Designing a minibinder against a bacterial phosphotyrosine protein phosphatase

How should a helical protein cover a surface where acidic and amide side chains lie beside exposed hydrophobic rings? Polar groups need partners to replace the water they lose, while rings need close packing. This is the problem posed by our site on a phosphotyrosine protein phosphatase from Pseudomonadota. The structures and binding effects described here, however plausible, are computed and have not been measured.

Target: MFAQQSVKRVLFICNQNRLRSPTAEQVFADYPGLEVASAGTNNDAENPLTGELVEWADMVVVMERQHKARLQRKFRTSLRGQYIICSDIPNDYRFMDPELVYLLTTRMARHLPKT

Starting binder: SEERRRRYLERAREYAKRVKELAEEVGMAEEFEKMAERILEKFKEKYKKAQEEPGIPDKEVIRAFKRELRRMKRLIDYLEEFVEEKEEKRRRRQ

This is the structural model for those sequences.
């Protein structure tokens, strides 16, 4: 279920689930009305992406377009019309880097319900 | 069950304590202690919800607990690496 104005479960994805997607999970953890999680597309990621996690999500946020392509290729049977967006954030930041926090906050604002 | 849920809660408290100890050691106490406290509070909210809504499948409850614990463990791992970096630089300067 993903009405345009109703987002409940958000899954953040990058390659390794060590820097970008864990930062996103931390930043939005207390956002009203959301449940958040993060995972990585690589098999050796800290929390490897699974079909179950994809099915859990109402919205999927990838950091790069290649992550979207891998998601769609590897998890086609788990995708049932979830809202997929790309934040276009390169792998240039440490965990909880203030600039990364700023980018995540500003680029996600238009996709999340107003508080 | 209830015993398993209680074990996860105790682990969450232990992890939060560890974050505090590490954050103080590296001089980042205010930010990371606040993060750990928020994670622990969210864990406790999920714990309370599971007690109030017995219809939620146990598997779903435990999965939610594990997500919060993973967030806490990431803080621990990050801070431990930071401690090791500082100790190595100090040895090289001596």
């Amino acid at each position: 279920m993903f009405a345009q104005q109703s987002v409940k479960r958000v899954l953040f994805i990058c390659n390794q689930n060590r820097l970008r997607s864990p930062t996103a999970e931390q930043v939005f953890a207390d956002y009203p009305g959301l449940e958040v999680a993060s995972a990585g597309t690589n098999n050796d990621a800290e929390n490897p992406l699974t079909g179950e996690l994809v099915e859990w999500a109402d919205m999927v946020v990838v950091m790069e377009r290649q992550h979207k392509a891998r998601l769609q290729r590897k998890f086609r049977t788990s995708l049932r019309g979830q809202y997929i967006i790309c934040s276009d954030i390169p792998n240039d930041y440490r965990f909880m880097d203030p600039e990364l926090v700023y980018l995540l906050t500003t680029r996600m604002a238009r996709h999340l319900p107003k508080t | 069950s209830e015993e398993r849920r209680r074990r996860y809660l105790e682990r969450a408290r232990e992890y939060a304590k560890r974050v505090k100890e590490l954050a103080e050691e590296v001089g980042m106490a205010e930010e990371f202690e606040k993060m750990a406290e928020r994670i622990l509070e969210k864990f406790k909210e999920k714990y309370k919800k599971a007690q109030e809504e017995p219809g939620i499948p146990d598997k779903e409850v435990i999965r939610a607990f594990k997500r919060e614990l993973r967030r806490m463990k990431r803080l621990i791992d990050y801070l431990e690496e930071f401690v090791e970096e500082k100790e190595e630089k100090r040895r090289r300067r001596q």

The 94-residue binder meets the target with helices 2 and 3. Each variant is built on, and compared with, the best design so far, called the reference.

1. V26A/R74F changes binder V26, in helix 1 without a lasting target contact, and R74, in helix 3. R74 hydrogen-bonds to target N17 and S38, lies against P22 and forms a salt bridge with E25. Once both swaps are in the sequence, predicted affinity is much higher, and this becomes the reference. The binder shifts, F74 settles among target R18, P22, E46 and F95, and binder F32 also reaches F95. A26 makes no lasting contact, so ring packing is the likelier cause, though the swaps are not separated.

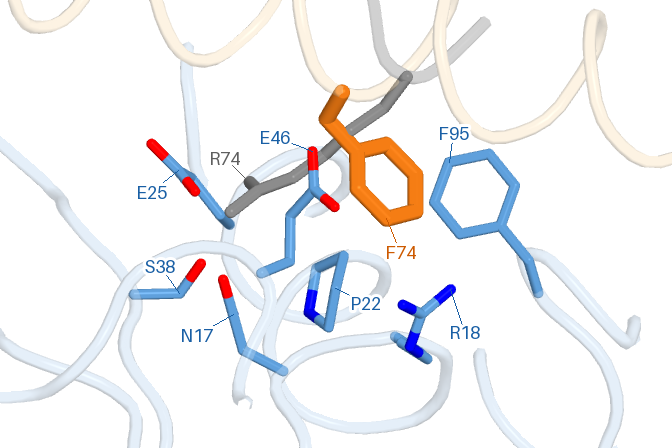
R74F, with the old side chain in gray, the new one in orange and target residues, including R18, P22, E46 and F95, in blue. Here and below, any dashes link polar atoms that lie close in one sampled model; some don't hold up in repeat predictions, and the text doesn't count them.

2. K46S/E81G replaces two salt-bridging residues: helix 2's K46 pairs with target E35, and helix 3's E81 with target R18. Upon these swaps, the complex is predicted to form less readily. S46 only grazes target M1 and F2, and G81 has no stable partner. Either lost bridge could matter, as could glycine's tendency to loosen a helix.

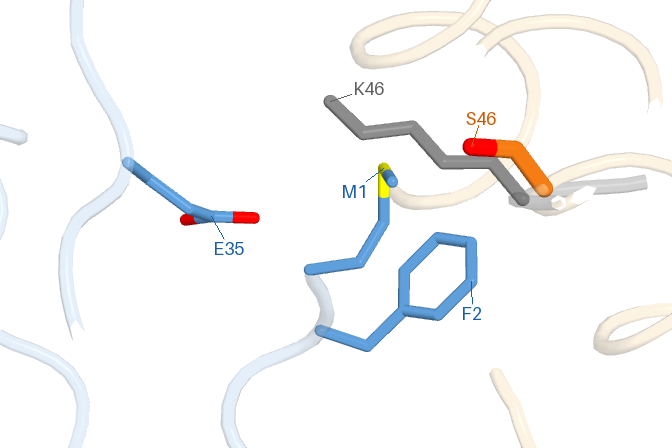
K46S with target M1, F2 and E35.

3. R71Y/F74V alters the F74 ring and its helix 3 neighbor R71, which rests on target E25 and hydrogen-bonds to Q26. By prediction, this variant binds far less strongly. No reliable bound arrangement emerges, so new contacts cannot be read. Valine may be too short to replace the ring, and tyrosine lacks a positive charge to complement target E25.

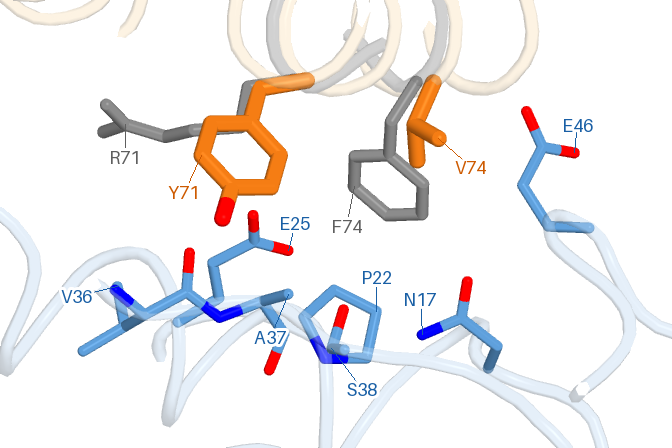
R71Y/F74V laid onto the reference pose, with target P22, E25, V36 and E46.

4. A64V enlarges a helix 3 residue with no persistent target contact. The variant is computed to be affinity-lowering. V64 just brushes target E35, while salt bridges rearrange: binder K46 and R63 lose theirs, and K42 and K59 gain others. Binder F32 also leaves target F95. The branched side chain may disturb how the helices sit.

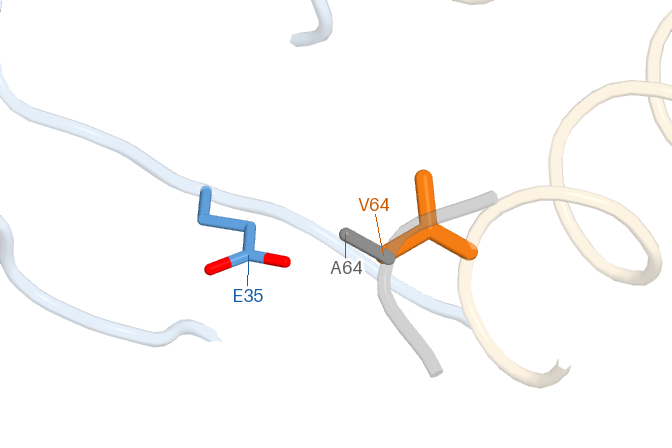
A64V with target E35.

5. R71H/K73R changes binder R71, beside target E25 and Q26, and K73, which skims target E46 from the same helix. With these swaps in place, expected affinity is much lower. The binder cannot be placed with confidence. Histidine, shorter and mostly neutral, may be a poor partner for target E25, but K73R could share the blame.

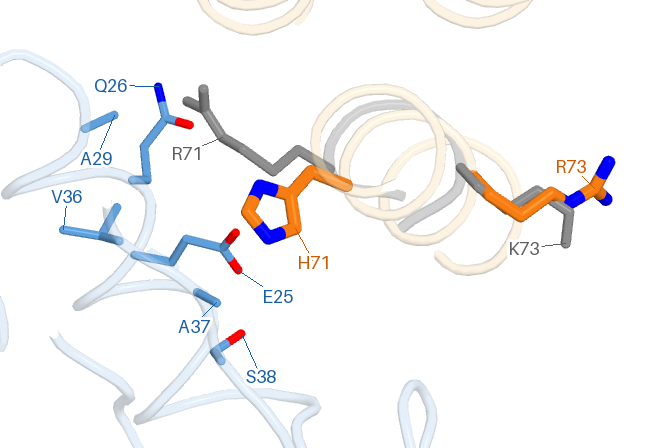
R71H/K73R laid onto the reference pose, with target E25, Q26 and V36.

6. R67T/F74A shortens two helix 3 residues: R67, which lies against target W56, and F74, at the patch around target P22. Upon these swaps, the modelled complex forms far less readily. There is no dependable structure to inspect, but the smaller side chains plausibly give up packing at both places.

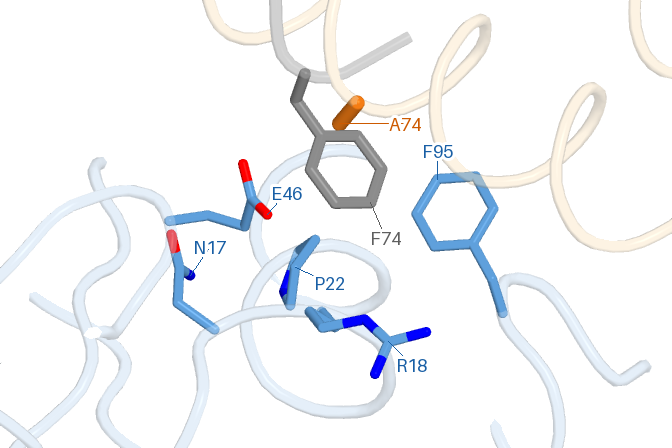
F74A with target R18, P22, E46 and F95.

7. F74H alone exchanges the binder ring that touches target R18, P22, E46 and F95. The variant is expected to bind less strongly. H74 hydrogen-bonds to the backbone of target N17 but keeps only P22 as a packing partner. New salt bridges from binder K42 and K73 do not make up the difference. This isolates position 74 and suggests that broad nonpolar contact is worth more here than a hydrogen bond.

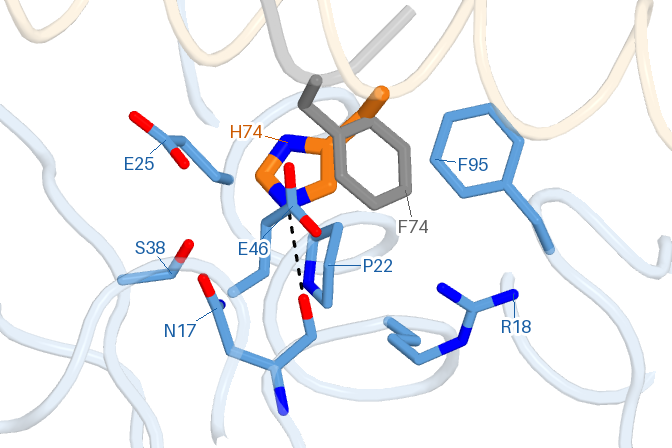
F74H with target N17, R18, P22 and F95.

8. R63F/F74R replaces helix 3's R63, salt-bridged to target E52, and returns arginine to the ring's place beside target P22. The pair is predicted to be affinity-lowering. F63 lies against target L53 and W56, while R74 hydrogen-bonds to N17 and touches P22. Lost packing against target R18, E46 and F95 echoes F74H and may explain the result, although neither swap is tested alone here.

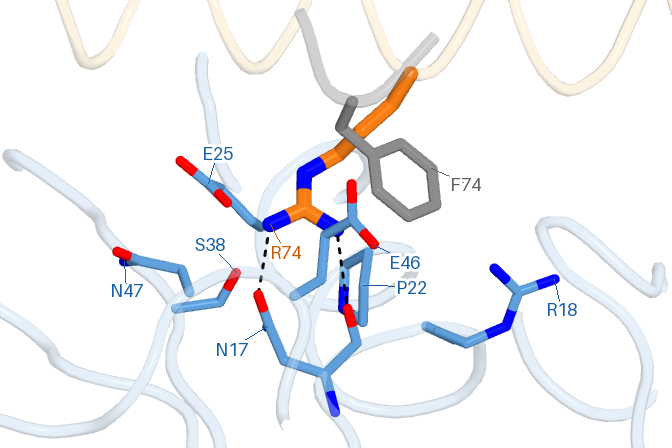
F74R with target N17, P22, E25 and N47.

9. R67K keeps the positive charge of the binder residue resting on target W56. Once lysine is in the sequence, computed affinity is much lower. K67 leaves W56 to pair with target E25, hydrogen-bond to the V36 backbone and touch A37, while binder K46 loses its bridge to target E35. Arginine's flat guanidinium group probably suits the tryptophan ring in a way that charge alone cannot replace.

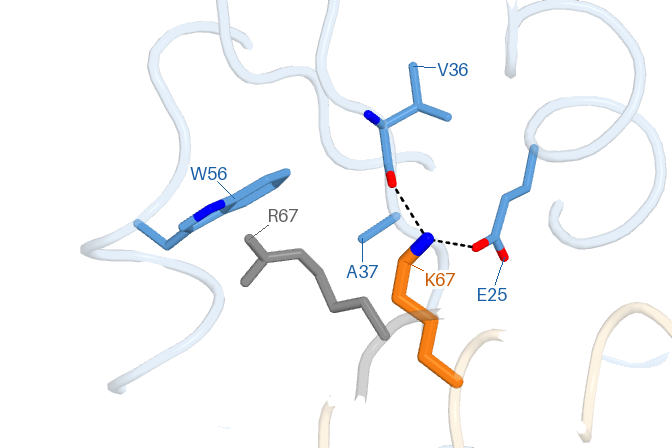
R67K with target E25, V36, A37 and W56.

10. R63W/F74R again changes the binder's partner for target E52 and its ring beside target P22. Upon these swaps, the complex is expected to form less readily. W63 covers target L53 and W56, and R74 contacts N17, P22 and this time F95. Merely reaching F95 thus seems insufficient: packing on target R18 and E46 is still missing, and the effect of W63 itself is unknown.

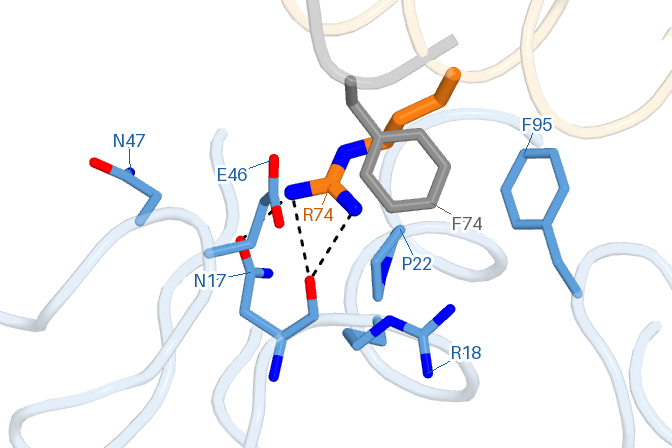
F74R with target N17, R18, P22 and F95.

11. Y78F removes the hydroxyl from a helix 3 ring that leans on target F95. In the model, the variant binds much less strongly. F78 still meets F95, but binder M35 and D77 lose their packing against target Q26 and E46, respectively. These modest changes do not readily explain so large a drop.

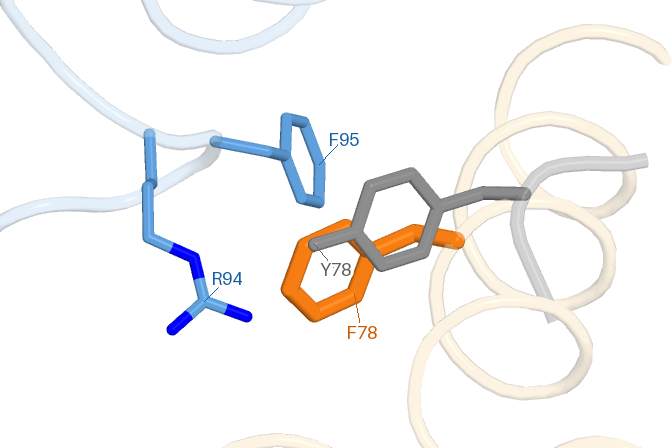
Y78F with target R94 and F95.

12. R63F, now alone, replaces the binder arginine paired with target E52. The variant is predicted to be affinity-enhancing and becomes the reference. F63 spreads over target E52, L53 and W56, apparently gaining more from buried nonpolar surface than the salt bridge provided. This points to F74R as the liability in variant 8.

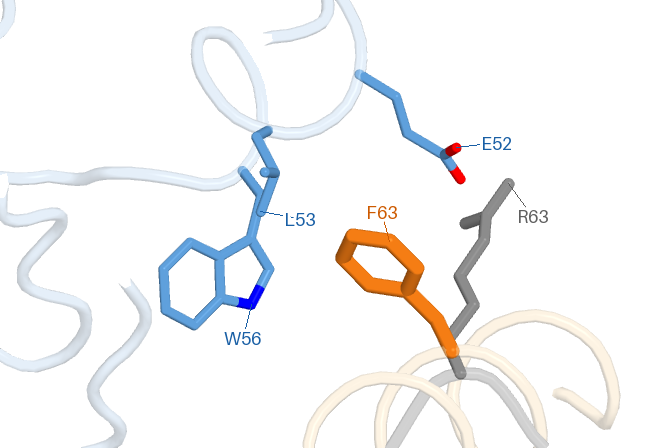
R63F with target E52, L53 and W56.

13. R67D/F74A changes binder R67, which now bridges to target E35 as well as touching W56, and F74, still at the P22 patch. With both swaps in the sequence, predicted affinity is far lower. No trustworthy placement results. Aspartate may repel target E35, while alanine would leave the patch largely uncovered.

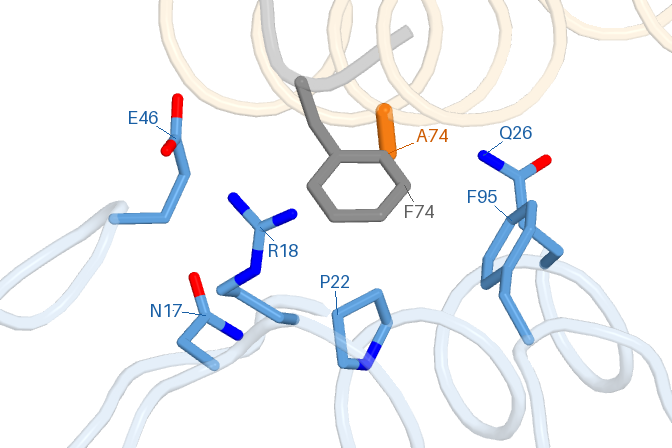
F74A with target R18, P22, Q26 and F95.

14. F74H returns in the binder carrying F63, where F74 still touches target R18, P22, E46 and F95. Upon this swap, the modelled complex again forms less readily. H74 hydrogen-bonds to target N17 and fits against N17, P22 and E46, but misses R18 and F95. The smaller, more polar ring seems a poorer match in either background.

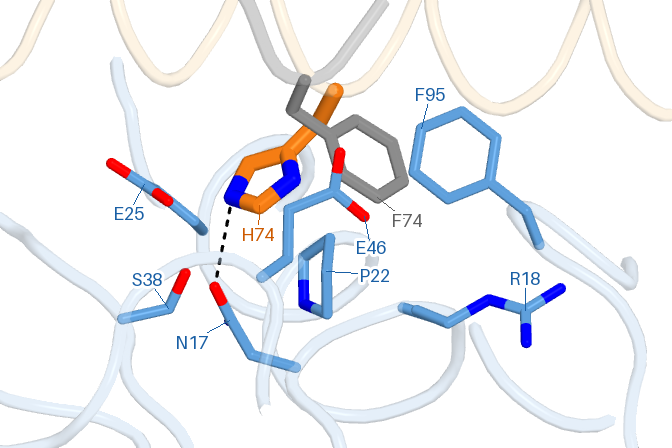
F74H with target N17, P22, E46 and F95.

15. R71K/Y78F changes binder R71, against target E25 and Q26, and Y78, against target F95. The variant is predicted to bind more strongly and becomes the reference. K71 stays on target E25 and hydrogen-bonds to the V36 backbone, while F78 keeps F95. Binder R38, in helix 2, gains a hydrogen bond to target Q26 and packing against A29 and D30. Perhaps lysine frees Q26 for R38. However, Y78F alone was strongly unfavorable in an earlier reference, and R71K is untested alone, so the credit belongs to the pair in this background.

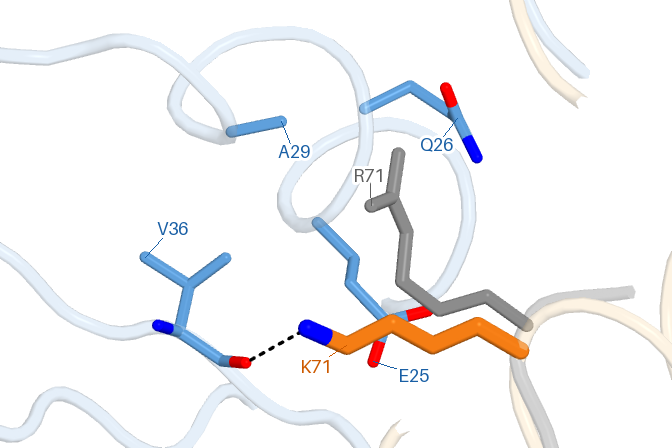
R71K with target E25, Q26, A29 and V36.

16. K49E/F74H reverses a helix 2 charge with no regular target partner and again replaces the ring at the target's P22 patch. The variant is computed to be strongly affinity-lowering. E49 finds no stable partner either, H74 meets only target N17 and P22, and binder M35, R38 and K42 each lose contact with part of the site. The drop exceeds those for F74H alone, so K49E or the changed background may add to the cost.

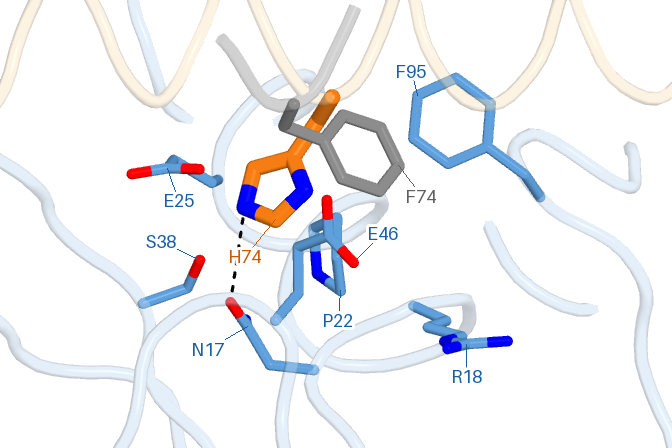
F74H with target N17, P22, E25 and S38.

The best design overall carries V26A/R63F/R71K/R74F/Y78F. Its interface is confidently modelled, and it is predicted to bind far better than the start.

Final binder: SEERRRRYLERAREYAKRVKELAEEAGMAEEFEKMAERILEKFKEKYKKAQEEPGIPDKEVIFAFKRELRKMKFLIDFLEEFVEEKEEKRRRRQ

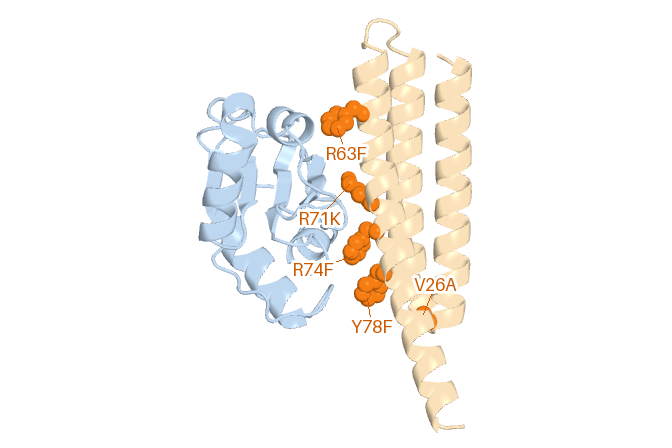
The whole final complex, with the target in pale blue, the binder in pale orange and side chains that differ from the start as orange spheres.

What does this target want from a binder? The predictions favor a row of aromatic side chains along helix 3: F63 against target E52, L53 and W56, F74 among target R18, P22, E46 and F95, and a ring at 78 against F95. Phenylalanine at 74 has the broadest support, while the choice of tyrosine or phenylalanine at 78 appears to depend on context.

Between the rings, the predictions favor long, positive side chains: arginine specifically at 67, beside target W56 and E35, and arginine or lysine at 71, beside target E25, with lysine supported only alongside F78. Helix 2 completes the modelled interface, with binder F32 and M35 on target F95, and binder R38, K42 and K46 pairing with target D30 or E35. The predictions argue against small or polar residues at 74 and valine at 64. Less certainly, since these came in paired swaps, they also disfavor short or acidic residues at 67, rings at 71, and giving up the charges at 46 and 81 together.